User: The target is the ATP synthase F1 epsilon subunit from the Patescibacteria group.

Target sequence: MQINIVKVHGILWSGEADSVTVPAVEGELTVLPHHVPLVTALNHGRLVVKKDSKEIFTHDVDGGVLEVTEKSVTMLL

Starting minibinder: MRRLTTEEIYEIVRRRYPDAELDRFPSGRPVVRVEIDDIVIFIIVAGTLIIFIAGRIEDDDGGEEGDVRYLRARRDPAAEIYAAIDEAVEEVRQ

Predicted complex (target, then binder):
Amino acid sequence: MQINIVKVHGILWSGEADSVTVPAVEGELTVLPHHVPLVTALNHGRLVVKKDSKEIFTHDVDGGVLEVTEKSVTMLL
Amino acid sequence: MRRLTTEEIYEIVRRRYPDAELDRFPSGRPVVRVEIDDIVIFIIVAGTLIIFIAGRIEDDDGGEEGDVRYLRARRDPAAEIYAAIDEAVEEVRQ
């Protein structure tokens, strides 16, 4: 599952992962492979990217947008 | 009453902010990017929502200041796009 995390002036983190957990406006959301397409806003909280049962990237989120497609997950922070 | 596309929003925004850019997510979804002083605003169309996200450009690692998040949903934002940008700027400055 391809993850793209971008900020105002460029890519913050990009890579393959098994899951990403984000603080979506409706509550904490864990995105797995084959998740249905969606776009939603992100709340304040912590973003966690996991691969092989390890947290390979974490970031404190103060807001943003999550876009899930069939091929990738993109977060604009 | 018609929903604006991101491209139509870009054209409206650039009339007041000539340096506005039409950028894209890796998926190809368009996003309008506007810089005002040290503040950047992104405008994204998501279904019936138009999402305004604003924050400061100056902190590259997010040390003492994080991005300030601003979200607003609008049904017909054409007349209110400039007002929404002004609100986002004001919120970030506080």
């Amino acid at each position: 599952m391809q993850i793209n995390i971008v900020k105002v002036h460029g890519i913050l983190w990009s890579g393959e992962a098994d899951s990403v957990t984000v603080p979506a406006v409706e509550g904490e959301l864990t995105v797995l492979p084959h998740h249905v397409p969606l776009v939603t806003a992100l709340n304040h909280g912590r973003l966690v990217v996991k691969k092989d049962s390890k947290e390979i990237f974490t970031h404190d989120v103060d807001g943003g947008v999550l876009e899930v497609t069939e091929k990738s997950v993109t977060m604009l922070l | 009453m018609r929903r604006l596309t991101t491209e139509e929003i870009y054209e409206i925004v650039r009339r007041r902010y000539p340096d506005a850019e039409l950028d894209r997510f890796p998926s190809g979804r368009p996003v309008v990017r506007v810089e005002i002083d040290d503040i950047v605003i992104f405008i994204i169309v998501a279904g019936t929502l138009i999402i305004f996200i604003a924050g400061r450009i100056e902190d590259d690692d997010g040390g003492e200041e994080g991005d300030v998040r601003y979200l607003r949903a609008r049904r017909d934002p054409a007349a209110e796009i400039y007002a929404a940008i002004d609100e986002a700027v004001e919120e970030v400055r506080q």

All effects described here are judged from the interfaces of computed structures, and neither structures nor outcomes are measured.

What do the binder substitutions P26Y, in a loop, and A46Y, in strand 3, do?

Advisor: They are predicted to diminish binding. In the starting design, P26 rests against the target's N4 and T74, and A46 against its V39. Tyrosines may be too bulky there, but the mutant's placement is too uncertain to tell.

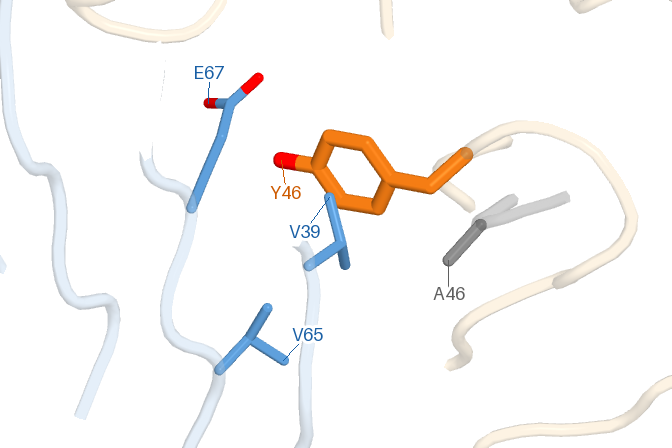
A46Y near target V39, V65 and E67, with the old side chain gray, the new one orange and target residues blue. Only one of the repeated predictions is pictured each time, with dashes for its possible hydrogen bonds; the text counts only contacts that most of the models share.

User: What about F25M in strand 1, S27E in the following loop and R29K in strand 2?

Advisor: Predicted binding diminishes, and no reliable pose emerges. Originally, F25 covers the target's E67, T74 and L76, while S27 hydrogen-bonds to E67 and R29 forms a salt bridge with it. A glutamate at 27 could repel that acid.

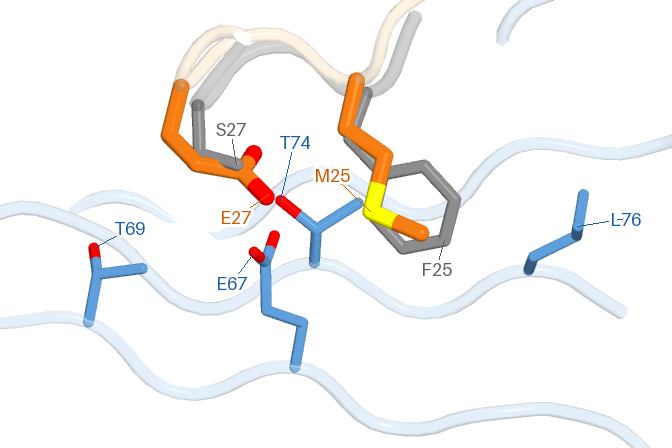
F25M and S27E, laid onto the earlier design's pose, with target E67, T69, T74 and L76.

User: And V40W and F42L in strand 3, with I51W in strand 4?

Advisor: This mutant is also predicted to diminish binding. The original residues meet hydrophobic target side chains: V40 touches V8, F42 touches V8 and L76, and I51 touches V65. Tryptophans might crowd this surface, though the new arrangement cannot be trusted. The starting design remains the running best.

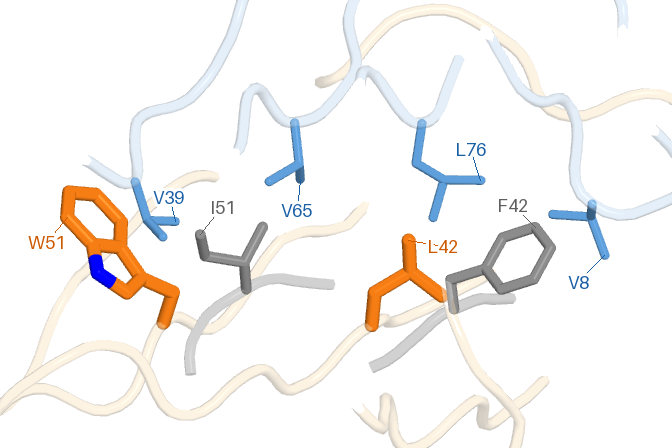
F42L and I51W with target V8, V39, V65 and L76.

User: How does F42M fare with I53V, in strand 4?

Advisor: The pair is predicted to boost binding and becomes the running best. M42 keeps the phenylalanine's contacts with target V8 and L76, while position 53 trades target V65 for L76. A flexible methionine beside a smaller valine may fit this hydrophobic patch more comfortably.

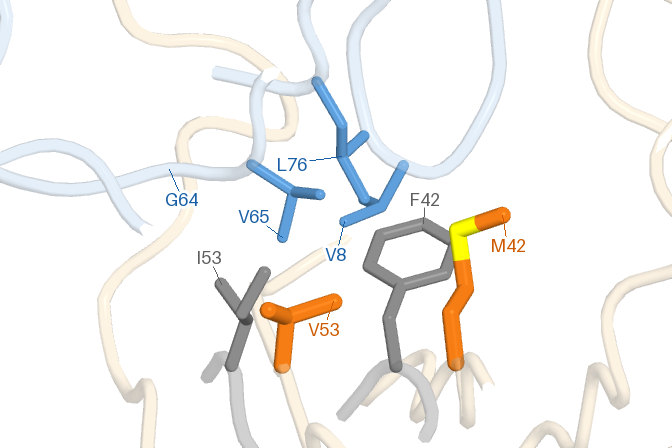
F42M and I53V with target V8, G64, V65 and L76.

User: What happens with V40I and the loop substitution E58D?

Advisor: Together they are predicted to boost binding, and both carry forward. I40 still meets the target's V8, and the binder's V53 now reaches it too. Position 58 has no lasting contact either way, so fuller burial of V8 is a plausible explanation.

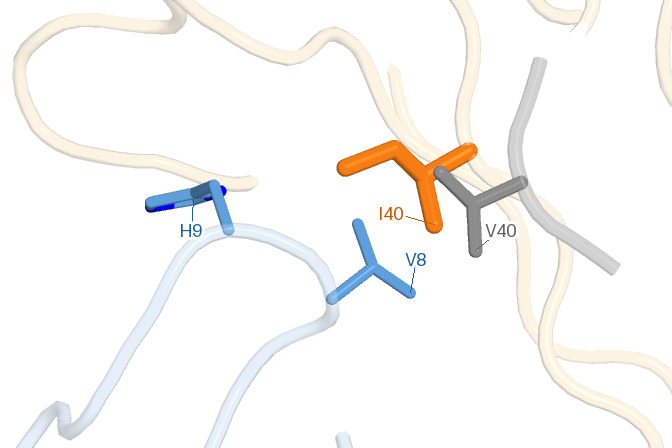
V40I with target V8 and H9.

User: What about S27L with V45A, in strand 3?

Advisor: Predicted binding is essentially unchanged, so the running best stands. L27 gives up the hydrogen bond to target E67 and leans on E67 and T74, while position 45 loses a faint touch on target V39. The binder's G28 backbone bonds to E67, and its P26 gains V6 and L76, but its F25 loses E67, T74 and L76. These changes seem to cancel.

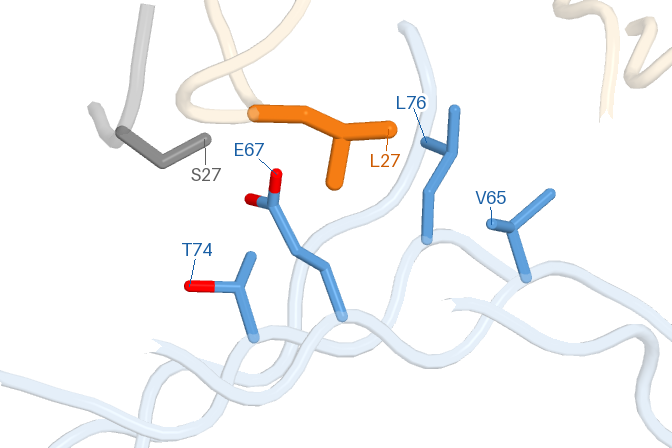
S27L, with the old binder laid onto the new pose, beside target V65, E67, T74 and L76.

User: And F25L with I44V, in strand 3?

Advisor: A boost in binding is predicted, making this the running best. L25 keeps target T74 and L76 but leaves E67, and V44 retains target V65. The binder's P26 now settles against N4, V6 and T74, perhaps because its smaller neighbor lets the loop approach.

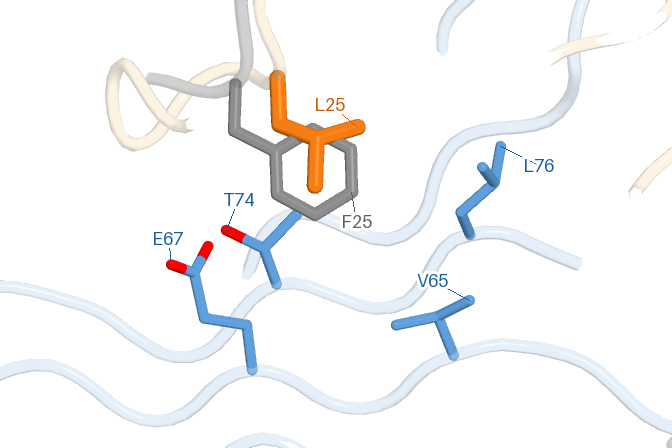
F25L with target V65, E67, T74 and L76.

User: What do I51T and D67A, in strand 5, do?

Advisor: They are predicted to diminish binding. T51 holds target V65 but loses the isoleucine's contact with A41, and the binder's V68 comes away from target G64. Binder position 67 has no stable contact in either design. Which substitution is responsible is unclear.

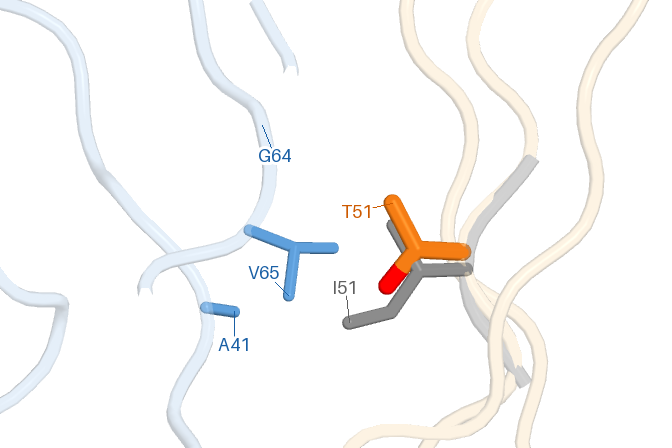
I51T with target A41, G64 and V65.

User: How about P26V with L49Q, in strand 4?

Advisor: This pair is predicted to diminish binding. V26 keeps target N4 and T74 but misses V6, while position 49 only grazes target A41 before and after. The binder's L25 loses T74, and its V53 exchanges V8 for G64. Proline's rigidity may help hold the loop in place.

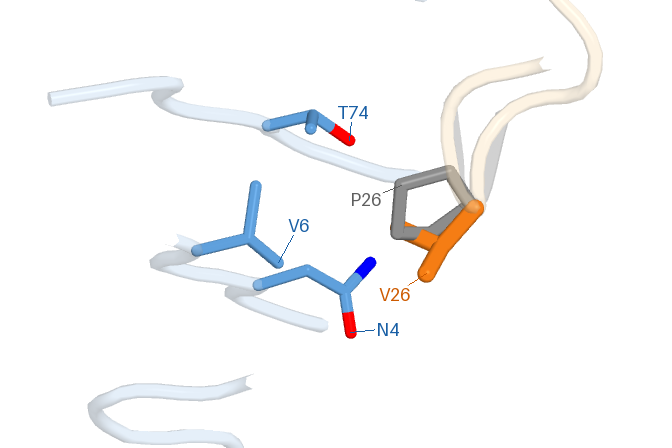
P26V with target N4, V6 and T74.

User: And D59L, in a loop, with Y70N, in strand 5?

Advisor: Binding is predicted to diminish. D59 lies against the target's H9 with a backbone hydrogen bond, while Y70 covers target A41 and bonds to the backbone of L42. Neither replacement keeps a steady contact, and the binder's V53 again slips from V8 to G64. Asparagine is probably too short to stand in for tyrosine.

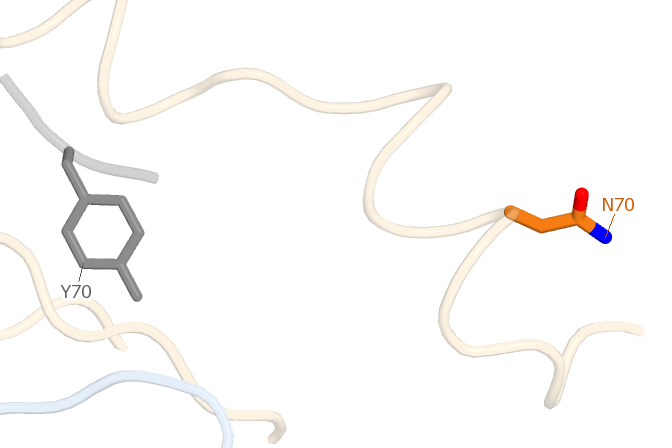
Y70N, with the old binder laid onto the new pose and no target residue close enough to draw.

User: What does P26Y do alongside I51N?

Advisor: The mutant is predicted to diminish binding sharply. Y26 keeps target N4 and V6 but swaps T74 for I11, and N51 keeps target V65 without A41. The binder's L25 also loses T74, and its V53 loses V8. A bulky ring in the loop and a polar amide against valine could both be costly.

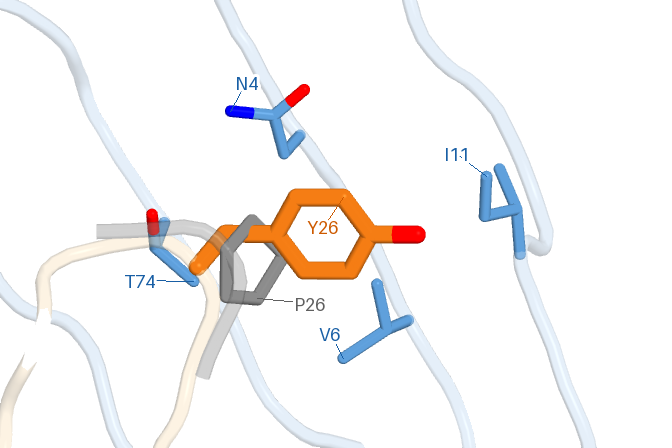
P26Y with target N4, V6, I11 and T74.

User: What about I40Q with R56A, in strand 4?

Advisor: These are predicted to diminish binding. In the running best, I40 touches target V8 and H9, whereas Q40 reaches only V8 and offers it a more polar surface. A56 preserves the backbone hydrogen bond to H9, so the visible loss is at 40.

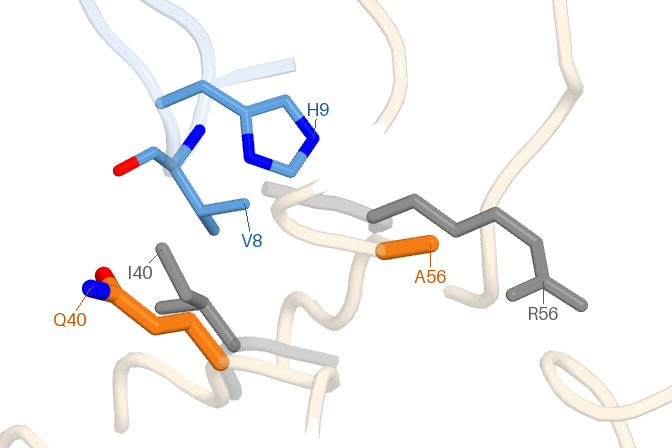
I40Q and R56A with target V8 and H9.

User: And L25W, I51A and R56A together?

Advisor: Predicted binding diminishes. W25 adds target V65 and E67 to T74 and L76, and the binder's A46 gains T40 and V65, but its P26 loses N4, V6 and T74. A51 leaves target A41 and scarcely reaches V65, while A56 loses the bond to H9. Tryptophan may gain its contacts at the loop's expense.

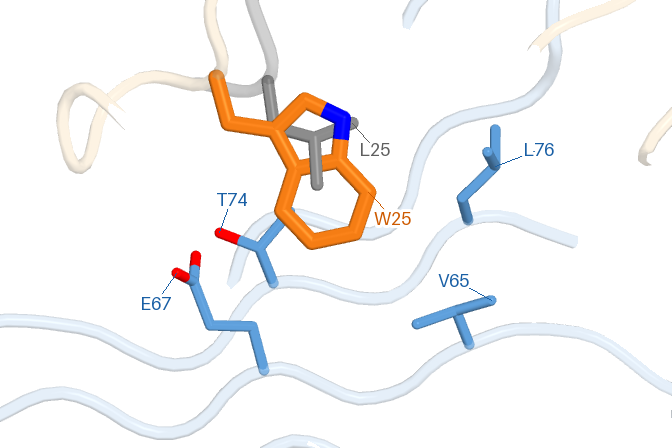
L25W with target V65, E67, T74 and L76.

User: How do I40F and V53K fare?

Advisor: They are predicted to diminish binding greatly. F40 keeps target V8 but loses H9, and K53 abandons target V8 and L76 for G63, G64 and L77. The binder shifts, gaining a backbone bond from its D61 to target K7 but losing its Y70 bond to L42. A charged side chain likely suits the hydrophobic patch poorly.

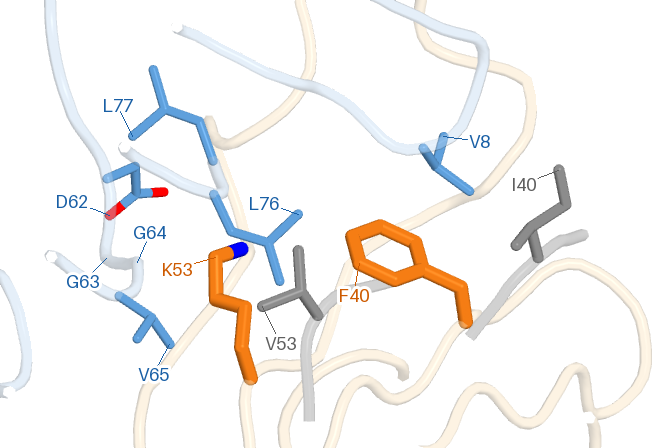
V53K and I40F with target V8, D62, G63, G64, V65, L76 and L77.

User: What about I51T with I9V, in helix 1, and A73V, in a loop?

Advisor: This combination is predicted to boost binding and becomes the running best. T51 again keeps target V65 without A41, the binder's R29 loses target V39, and positions 9 and 73 make no regular target contact. The contacts don't explain the gain. Since I51T also appears in a mutant predicted to bind less well, its companions or context seem to matter.

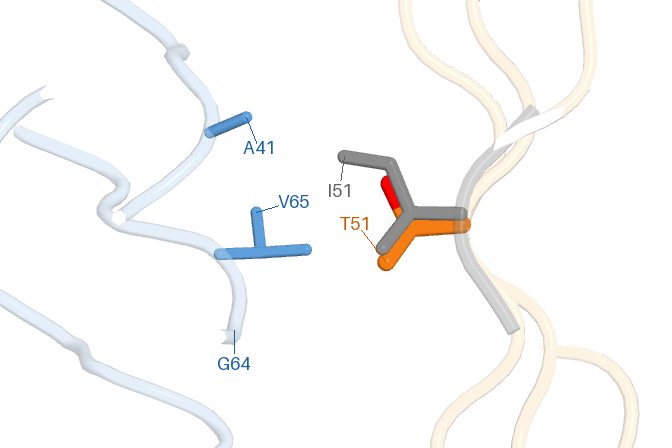
I51T with target A41, G64 and V65.

User: And V53L with its strand neighbor A54V?

Advisor: Predicted binding diminishes steeply. L53 keeps target L76 but moves from V8 to L77, while position 54 still only brushes V8. The binder's R56 gains a backbone bond to H9, and its L25 loses T74. Leucine is hydrophobic too, so shape may matter here as well as chemistry.

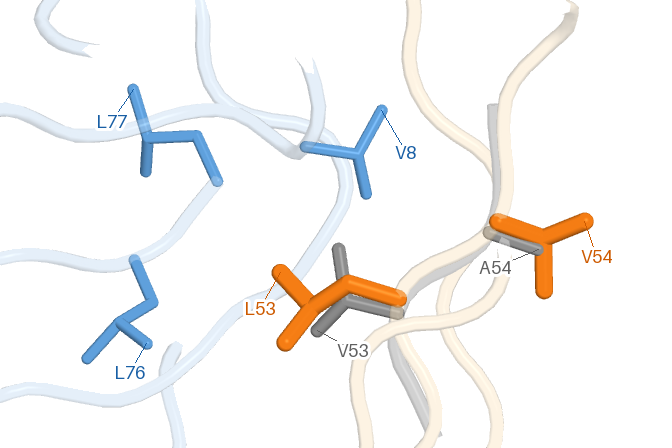
V53L and A54V with target V8, L76 and L77.

User: What do P26S and V53F do?

Advisor: They are predicted to diminish binding severely, leaving no dependable pose. In the running best, P26 meets target N4 and V6, and V53 meets target V8 and L76. Serine may loosen the loop and phenylalanine may overfill the site, but their effects can't be separated.

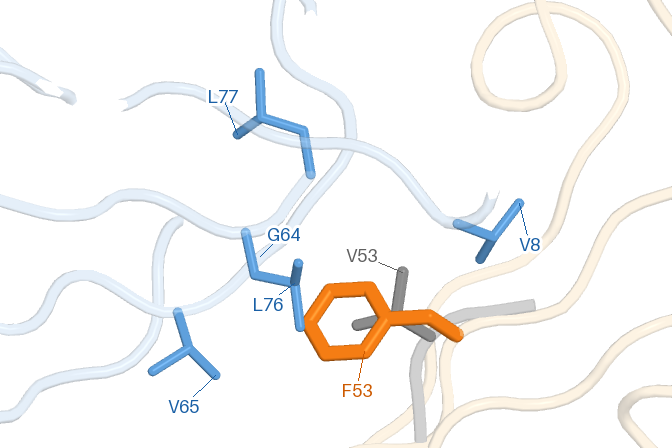
V53F with target V8, G64, V65, L76 and L77.

User: How about M1H at the N-terminus, L22I in strand 1 and V45S?

Advisor: The mutant is predicted to boost binding and takes over as the running best. None of these positions touches the target consistently, before or after, and the binder's L25 loses target L76. The contacts offer no explanation.

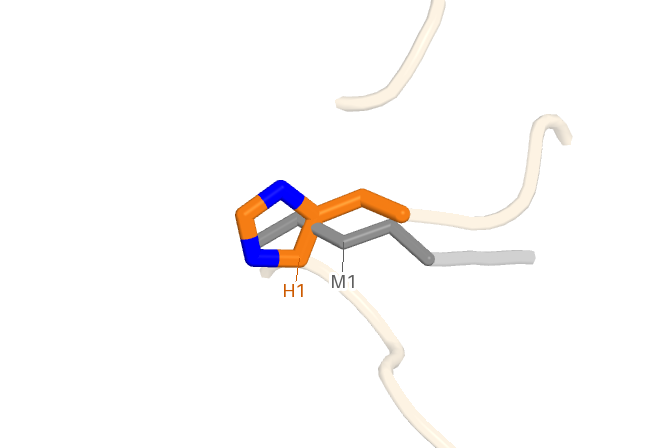
M1H, with no target residue close enough to draw.

User: And R29L, I40R and R56K?

Advisor: Together they are predicted to diminish binding markedly. L29 still touches target E67 but cannot form the salt bridge. R40 keeps target V8 and adds a hydrogen bond to its backbone, while position 56 stays at the fringe of H9. The binder's V68 also loses target G64. Leaving E67 without its charged partner is a plausible cost.

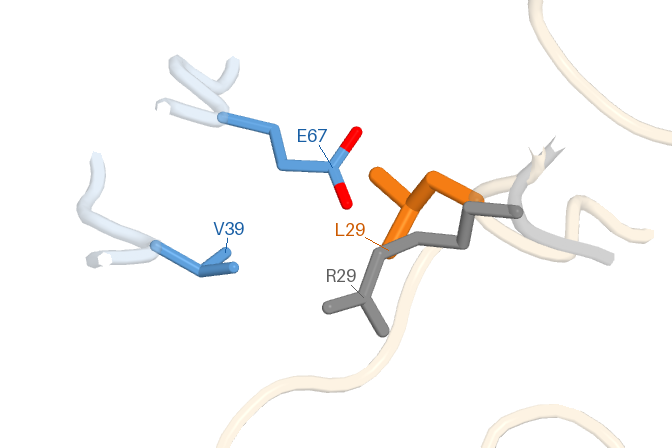
R29L with target V39 and E67.

User: Which design is best overall, and what does this target want?

Advisor: The best carries M1H, I9V, L22I, F25L, V40I, F42M, I44V, V45S, I51T, I53V, E58D and A73V. It has a confidently modelled interface and is predicted to bind far better than the start.

Its sequence: HRRLTTEEVYEIVRRRYPDAEIDRLPSGRPVVRVEIDDIIIMIVSAGTLITFVAGRIDDDDGGEEGDVRYLRVRRDPAAEIYAAIDEAVEEVRQ

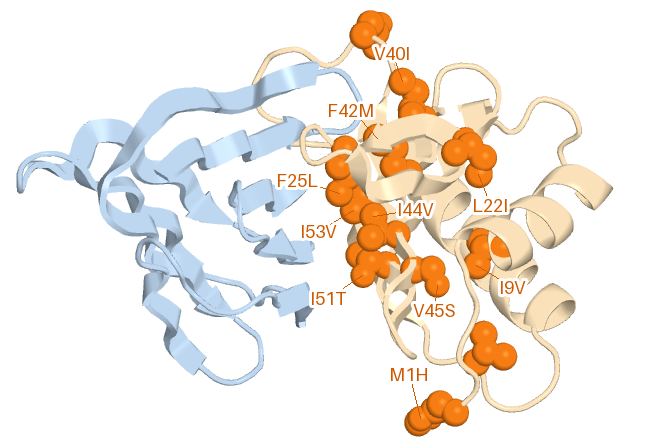
The whole final complex, with the target pale blue, the binder pale orange and side chains that differ from the start as orange spheres.

The predictions favor modestly sized hydrophobic side chains over the target's V8 and L76, supplied by binder I40, M42 and V53. They favor compact residues at 44 and 51 against target V65, and alanine at 46 against V39. Binder L25 and P26 suit target T74, with the proline also covering N4 and V6.

Polar contacts complete the modelled interface. Target E67 takes a salt bridge from binder R29 and a hydrogen bond from S27, although the latter seems replaceable. Binder Y70 covers target A41 and bonds to the backbone of L42 and G64, while binder D59 and G62 make backbone bonds to H9 and K7.

The predictions argue against replacing P26, R29 or Y70, placing large aromatics at 40, 46, 51 or 53, and putting glutamine or arginine at 40 or lysine or leucine at 53. Every mutant combines substitutions, so these preferences are inferences rather than isolated effects.